Biochemist: A valine in one of the target's helices sits where the nanobody's CDR1 and CDR2 both touch down. The target is an OmpW family protein from Pseudomonadota, possibly just one domain of it.

The target sequence is: MAQDRVGIKQGDVLLRVRTIAVVPTGRNGPILPALPTESVDVGHSVVPEIDLTYMATNHIGFELIAATSRHEIATVGPGTKNVGNIITTWVLPPTLTAQYHFNPKAKVRPYVGAGVNLTVFWNAFSTRALEAVAGRTPVQLPTSVGWALQAGTDIDISKKFFVNIDVKYLDVGTRARLFSAGLGLQRVQVDVNPVVVGVGLGVRL

The starting nanobody is: DVQLQASGGGSVQAGGSLRLSCVASQNISKYKLVGWYRQVPGSQRERVALILVEYINYAGSVEGRFTISRDNAKNSIYLQMNNLKPEDSAVYYCRAVRYGSYWGQGTQVTVSS

Predicted structure:
């Protein structure tokens, strides 16, 4: 019969699965050169996330985070309000954080962290709505490198299992290139900068 | 596919006006990107004005002098050209875009000083 599970220690490996909401917060630039009064907006996404944390000391851990999310990007502005979504892309931001866990021997274990992300935009395509308006438009979304901030807490529910609440902010931005048959090359700065809010279940391995 | 017939070109003295018309062979309303371009021999074709959905854009050299419009009921695209200058002399082409790009055959505009 298991006693109340207490905490984490040096050498522990924590596996978590989260459901996350990826909520872009960035301010995006104008669509240049042809549409300087128009911009874009990046939609949110809800996806699973998996992570693995190694406790290097009783307090300090390193977490590797993997998720990918599909985002739709819409035009905004008075001239393009009826076009809707113009780009669909998958966003893959592998993230590595260093974390300080405040109460490692307690049932409730808050932590803060900071780190880096490398964000790849993959399977990026112009939508049929854009192509109906501006012609065939291949898109290019260059890889982003940025920082990350994290705060969260683990709460033990048994000897092996715990629940998790986690919030991250990721510095993610890219200069999108739109190779429009109708408009020629268009560039727009897309500053995704998401807040990522998650809840999940973890296991100590 | 759409066929475009441009007309309204001609000769005019500097300061004068012309109105170019472009009539489409089928319903132009489904073509959300339409425009006028011009070309001087030996140069690349350049944008003069376009309409993308409700967004209108002009080249800097013609802004304030030219007005692009469309009339979906008449399947037509227009370019009203006022205060014409000798440097506006060119062959003017209309364009419509929907997945692909379709051009008119052009109409000559000549502005004498």
């Amino acid at each position: 019969m298991a006693q109340d599970r207490v905490g984490i220690k040096q050498g522990d490996v924590l596996l978590r699965v989260r459901t996350i909401a990826v909520v872009p917060t960035g301010r995006n630039g104008p669509i240049l050169p042809a549409l300087p009064t128009e911009s874009v907006d990046v939609g949110h996404s809800v996806v699973p996330e998996i992570d693995l944390t190694y406790m290097a000391t009783n307090h300090i851990g390193f977490e590797l985070i993997a998720a990918t999310s599909r985002h739709e990007i819409a035009t905004v502005g008075p001239g393009t309000k009826n076009v809707g979504n113009i780009i669909t892309t998958w966003v893959l931001p592998p993230t590595l954080t260093a974390q300080y866990h405040f109460n490692p021997k307690a049932k409730v274990r808050p932590y803060v962290g900071a780190g880096v992300n490398l964000t790849v935009f993959w399977n990026a395509f112009s939508t049929r709505a854009l192509e109906a308006v501006a012609g065939r438009t291949p898109v290019q979304l260059p890889t982003s490198v940025g920082w990350a901030l994290q705060a969260g807490t683990d709460i033990d529910i048994s000897k092996k299992f715990f629940v998790n609440i986690d919030v991250k902010y990721l510095d993610v931005g890219t200069r999108a290139r739109l190779f429009s048959a109708g408009l020629g090359l268009q560039r727009v700065q897309v500053d995704v900068n998401p807040v990522v809010v998650g809840v999940g279940l973890g296991v100590r391995l | 596919d759409v066929q475009l017939q441009a007309s309204g070109g001609g000769s005019v003295q500097a300061g004068g006006s012309l109105r170019l018309s472009c009539v489409a062979s089928q319903n132009i309303s489904k073509y959300k990107l339409v425009g006028w371009y011009r070309q001087v021999p030996g140069s690349q074709r350049e944008r003069v004005a376009l309409i993308l959905v409700e967004y209108i854009n002009y080249a800097g050299s013609v802004e304030g002098r030219f007005t692009i419009s469309r009339d979906n009921a008449k399947n037509s695209i227009y370019l009203q050209m006022n205060n014409l200058k000798p440097e506006d002399s060119a062959v003017y082409y209309c364009r419509a875009v929907r997945y692909g790009s379709y051009w008119g055959q052009g109409t000559q505009v000549t502005v004498s000083s």

Structural biologist: That valine is V133, numbering sequentially along each chain, with no antibody scheme. All structures and effects on binding here are computed, not measured. Each trial mutates the template, the best design so far.

Biochemist: What does L50I do? This CDR2 leucine only grazes the target's L183.

Structural biologist: It is predicted to be tolerated, with no real change, and the template stays. Isoleucine makes the same faint contact, so the two hydrophobic shapes seem interchangeable here.

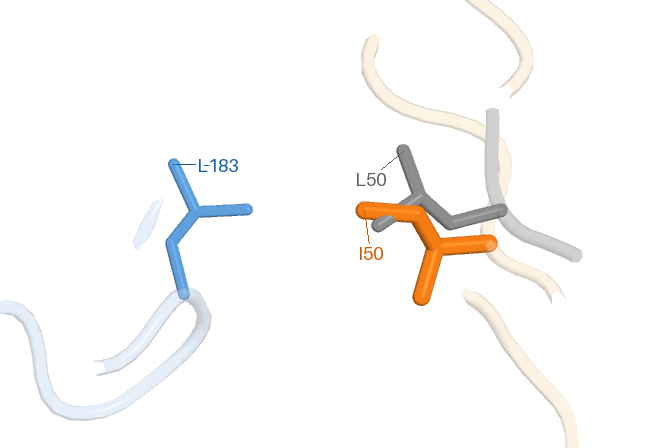
L50I beside the target's L183, with the old side chain gray, the new one orange and target residues blue. Only one of the repeated predictions is pictured each time, with dashes for its possible hydrogen bonds; a bond that most other predictions lack is treated as absent in the text.

Biochemist: And L52V? That CDR2 leucine rests against the target's L35 and V133.

Structural biologist: The mutation is expected to help, and it enters the template. Valine keeps L35 and trades V133 for the target's L183. Nearby, the binder's E54 settles against the target's G79, and its Y55 leaves the target's A34, hydrogen bond included, while gaining P36 and T37. The shorter side chain probably lets CDR2 seat differently.

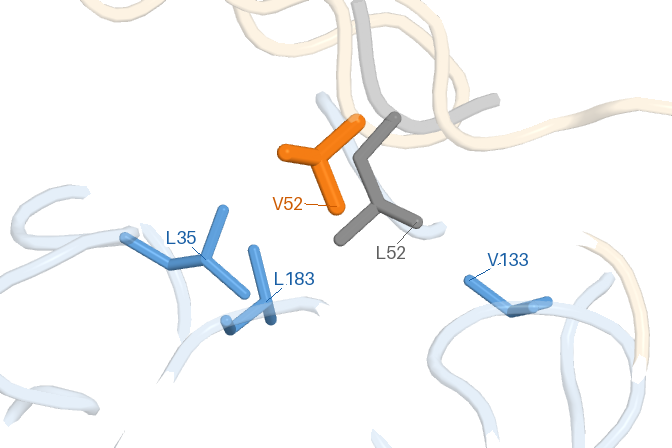
L52V with the target's L35, V133 and L183.

Biochemist: What about E54G with Y55E? E54 lies against the target's G79, sharing a backbone hydrogen bond, and Y55 covers the target's L35, P36 and T37.

Structural biologist: Together they are predicted to be very damaging, leaving no reliable binding pose. Glycine may loosen the loop, and glutamate replaces a broad ring with a charge, but their effects cannot be separated.

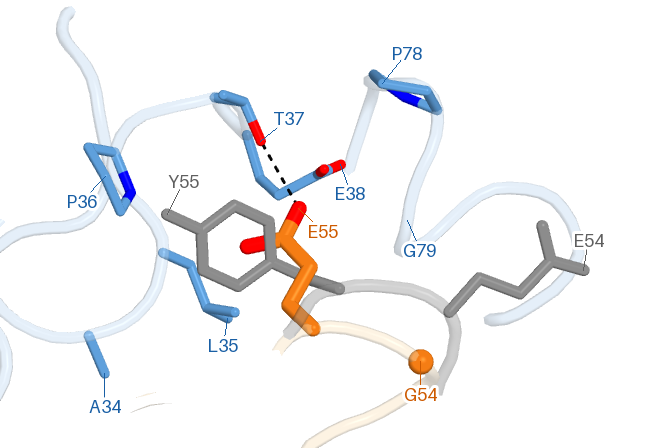
E54G and Y55E near the target's A34 to E38, P78 and G79.

Biochemist: In CDR3, Y99 leans on the target's R128, E131 and A132, with a backbone hydrogen bond to E131. How does Y99L fare?

Structural biologist: It is expected to be a weaker binder, so tyrosine stays. Leucine merely brushes the target's E131, G135 and R136. The flat ring probably covers this helix well enough to hold the backbone in place too.

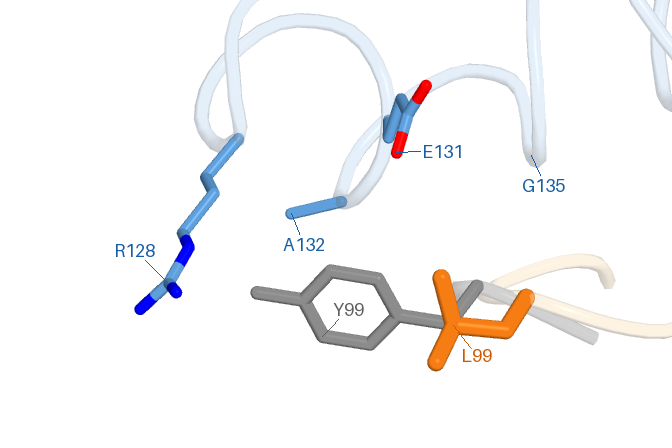
Y99L with the target's R128, E131, A132 and G135.

Biochemist: L33 in CDR1 nestles against the target's A134, G182 and L183. What happens with L33F?

Structural biologist: It is predicted to diminish binding sharply, and the complex cannot be modelled with confidence. Phenylalanine is still hydrophobic, so the likely trouble is fitting a larger, rigid ring into that space.

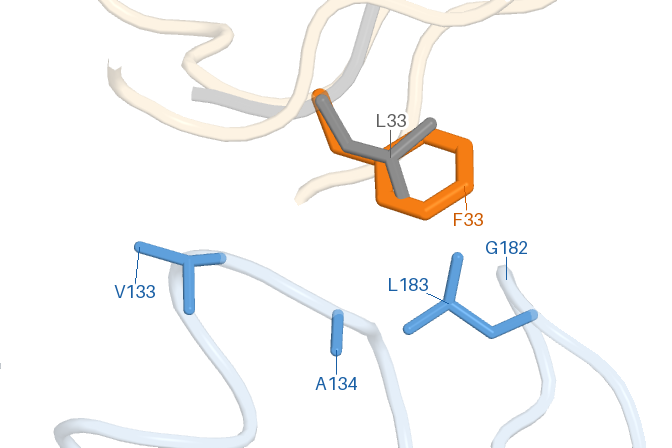
L33F with the target's V133, A134, G182 and L183.

Biochemist: Take V53T with N57Y. V53 contacts the target's G79, V83 and V133, while N57 hydrogen-bonds to the backbone of the target's A34.

Structural biologist: The pair is expected to hurt badly, and no convincing pose emerges. Threonine brings a hydroxyl among nonpolar neighbors, and tyrosine removes the small bonding amide. Either could be responsible.

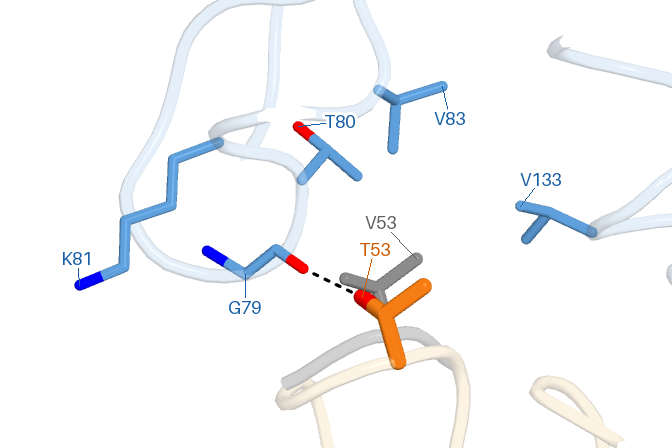
V53T with the target's G79, T80, K81, V83 and V133.

Biochemist: What of K32R, where the CDR1 lysine lies against the target's V133?

Structural biologist: Arginine is predicted to boost binding and is carried forward. It keeps V133 and adds a hydrogen bond to the backbone of the target's N82. Its longer reach and extra donors plausibly allow both at once.

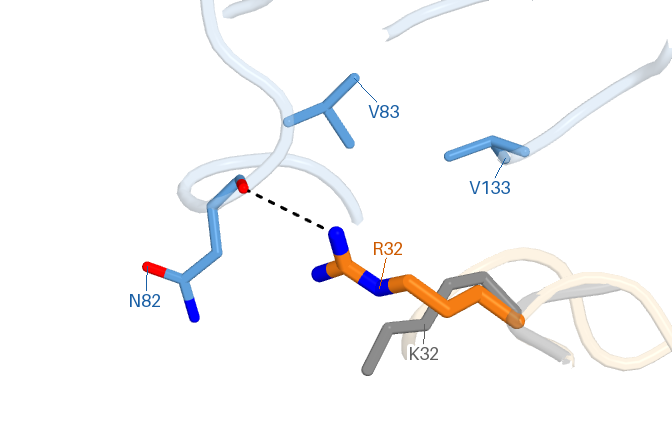
K32R with the target's N82, V83 and V133.

Biochemist: Then R32T with V53S? R32 has those contacts, and V53 meets the target's G79, T80, V83 and V133.

Structural biologist: This variant is expected to be a much weaker binder, with no dependable pose. Both replacements are smaller and carry hydroxyls, which may leave the target's V133 poorly covered, though neither can be singled out.

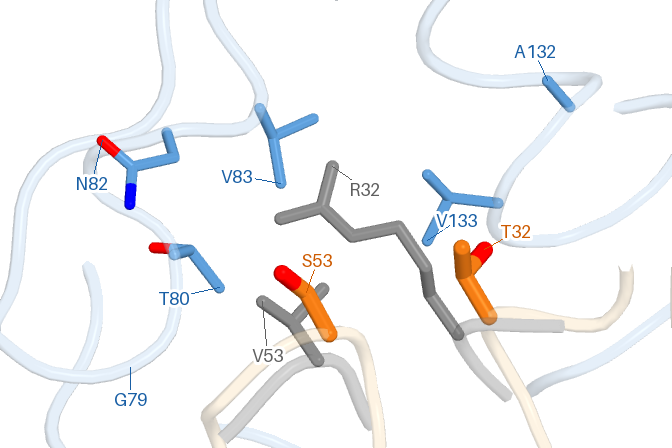
R32T and V53S with the target's G79, T80, N82, V83, A132 and V133.

Biochemist: V97 in CDR3 sits on the target's A134 and G182. How about V97T?

Structural biologist: It is predicted to be tolerated, without a clear gain, so valine remains. Threonine keeps A134 but loses G182, and the binder's R32 slips off the target's V133. Its valine-like shape may be enough here; the contacts do not explain why those losses cost so little.

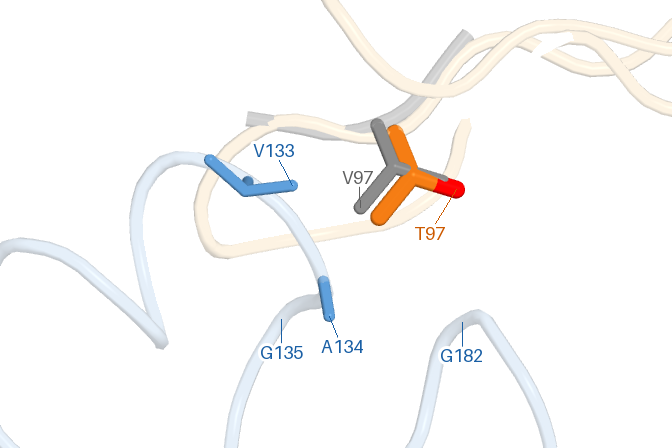
V97T with the target's V133, A134, G135 and G182.

Biochemist: And the same swap in CDR2, V52T? That valine touches the target's L35 and L183.

Structural biologist: Here it is predicted to be severely damaging, and the pose becomes uncertain. The size hardly changes, which points to polarity: a hydroxyl between two leucines would give up water without finding a partner.

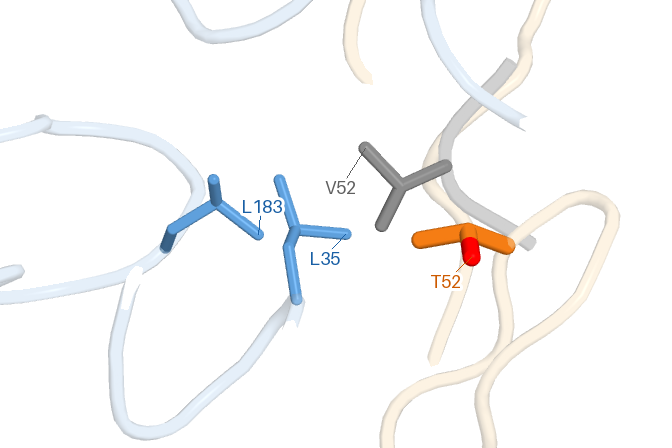
V52T with the target's L35 and L183.

Biochemist: What does N57F do, given that asparagine's hydrogen bond to the backbone of the target's A34?

Structural biologist: It is expected to hurt, and the template keeps asparagine. The ring only skims A34, and the binder's V52 loses the target's L183. The binder's R47 and Y99 gain hydrogen bonds to the target's backbone at L183 and R136, respectively, but these apparently do not make up for the losses.

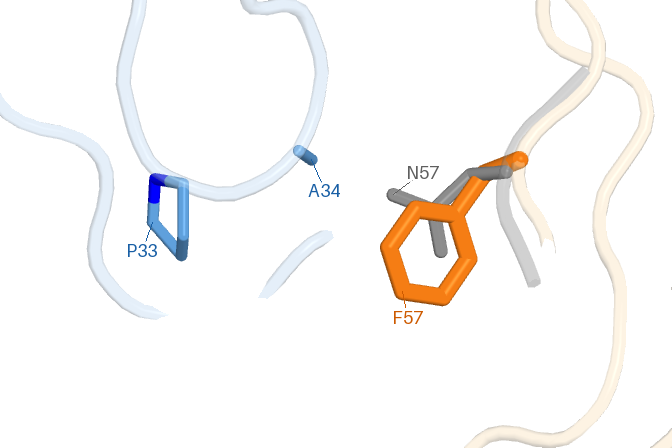
N57F with the target's P33 and A34.

Biochemist: Consider L33Y with Y55D. L33 fits against the target's A134, G182 and L183, and Y55 against its L35, P36 and T37.

Structural biologist: The combination is predicted to diminish binding greatly, yielding no trustworthy complex. Tyrosine may crowd position 33 as phenylalanine seems to, and aspartate cannot cover a loop as a ring does. Their shares are unknown.

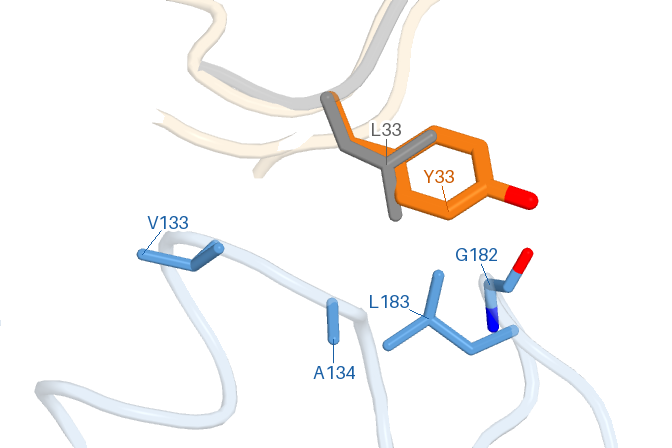
L33Y, laid onto the earlier design's pose, with the target's V133, A134, G182 and L183.

Biochemist: How about E54F with S101L? E54 has its packing and backbone hydrogen bond with the target's G79, and S101 in CDR3 makes no lasting contact.

Structural biologist: The pair is predicted to be advantageous, and both join the template. F54 retains the G79 contacts and adds the target's K81, while L101 reaches the target's A181. The binder's V53 loses G79, and its R95 loses a hydrogen bond to the A181 backbone. Added nonpolar contact probably outweighs that, but neither mutation can take the credit alone.

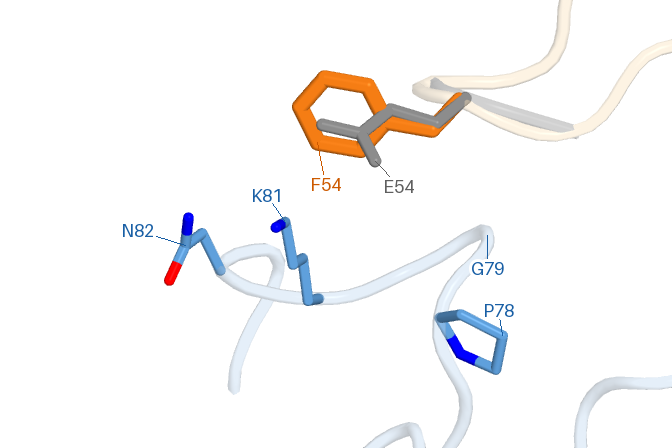
E54F with the target's P78, G79, K81 and N82.

Biochemist: Back at L50, with its light touch on the target's L183, what does L50Q do?

Structural biologist: Glutamine is expected to hurt greatly, with no credible pose. So faint a contact does not explain that. Since isoleucine is tolerated, hydrophobic character may matter here, perhaps for supporting the binder's own loops.

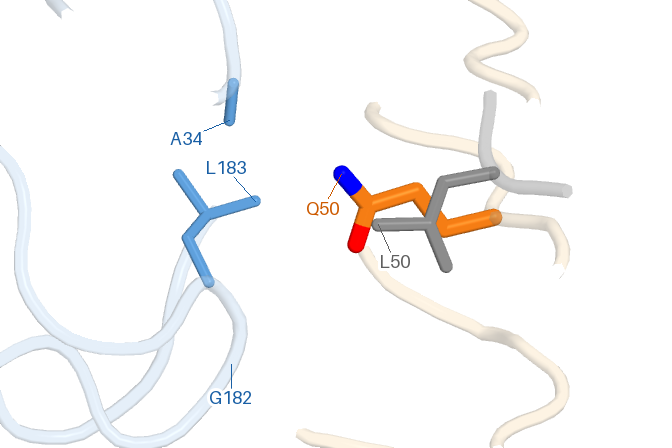
L50Q with the target's A34, G182 and L183.

Biochemist: And V52L, restoring the starting residue where valine meets the target's L35 and L183?

Structural biologist: A far weaker binder is expected, and its placement is unreliable. The starting design does accommodate leucine, so context seems to matter. The mutations adopted since may favor a seating with less room at this position.

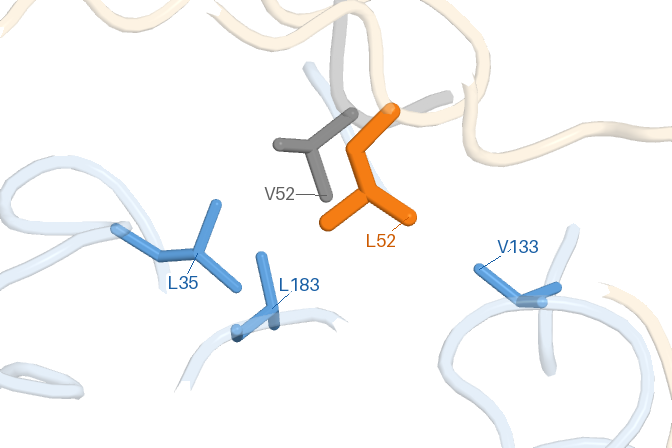
V52L with the target's L35, V133 and L183.

Biochemist: What about V97I with Y99N? V97 contacts the target's A134 and G182, and Y99 lies on its E131 and A132, with the backbone bond to E131.

Structural biologist: They are predicted to be highly damaging, and no firm pose remains. Losing the ring fits the earlier Y99L result, but isoleucine's extra bulk could also contribute.

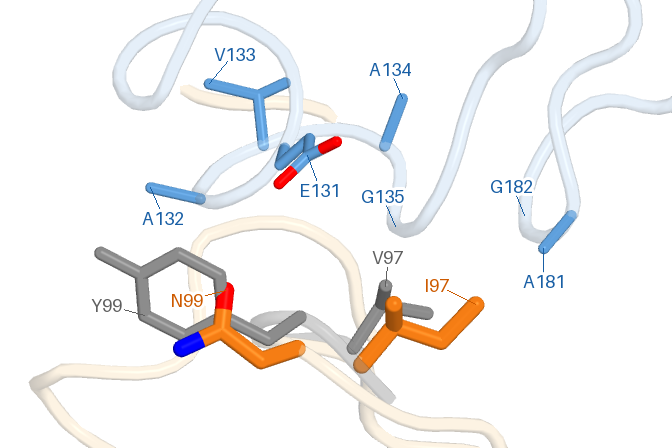
V97I and Y99N with the target's E131 to G135, A181 and G182.

Biochemist: And Y55F with Y99L? Y55 spans the target's L35, P36, T37 and G79, while Y99 holds its E131 and A132.

Structural biologist: This pair is predicted to diminish binding steeply, again without a believable pose. Y99L alone has a milder predicted cost, so Y55's hydroxyl may matter. However, that comparison involves an earlier template, and Y55 shows no hydrogen bond to the target here.

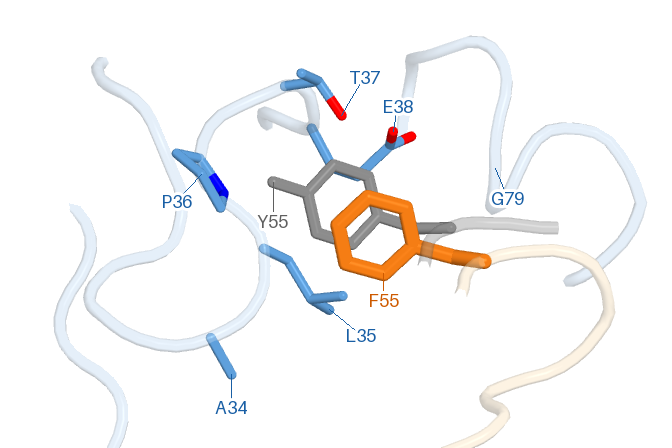
Y55F with the target's A34 to E38 and G79.

Biochemist: Which design comes out best overall?

Structural biologist: The one carrying K32R, L52V, E54F and S101L. It is expected to be a much stronger binder than the start, with a confidently modelled interface, although R32's hydrogen bond to the target's N82 no longer appears.

Its sequence is: DVQLQASGGGSVQAGGSLRLSCVASQNISKYRLVGWYRQVPGSQRERVALIVVFYINYAGSVEGRFTISRDNAKNSIYLQMNNLKPEDSAVYYCRAVRYGLYWGQGTQVTVSS

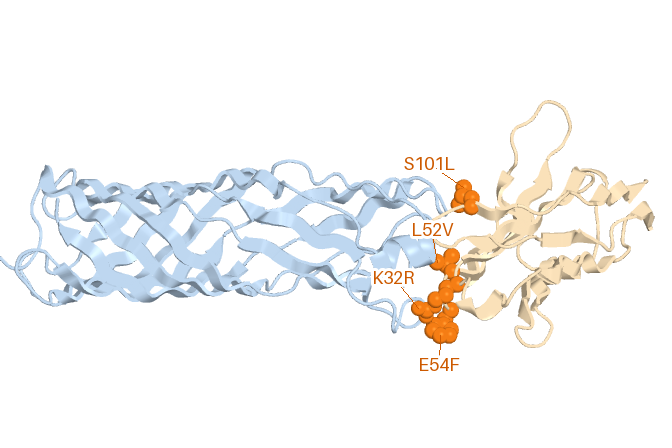
The final complex, with the target pale blue, the binder pale orange and side chains that differ from the start as orange spheres.

Biochemist: So what does this target want from a binder?

Structural biologist: The predictions favor closely fitted nonpolar side chains, supported by hydrogen bonds to the target's backbone. At the center, the binder's L33, V52 and V53 cover the target's L35, V83, V133, A134 and L183. Position 33 prefers leucine to a ring, position 52 a small hydrophobic residue, and position 32 arginine over lysine. Position 50 accepts leucine or isoleucine, and 97 valine or threonine.

Around that center, they favor the binder's Y99 on the helix and F54 together with L101. Its N57 and R95 bond to the target's backbone at A34 and G182, and its Y55 covers the loop from L35 to T37, though R95 is never mutated, and V53 and Y55 only in pairs. They argue against polar residues at binder positions 50 and 52, extra bulk at 33, 52 and 57, and giving up the ring at 99.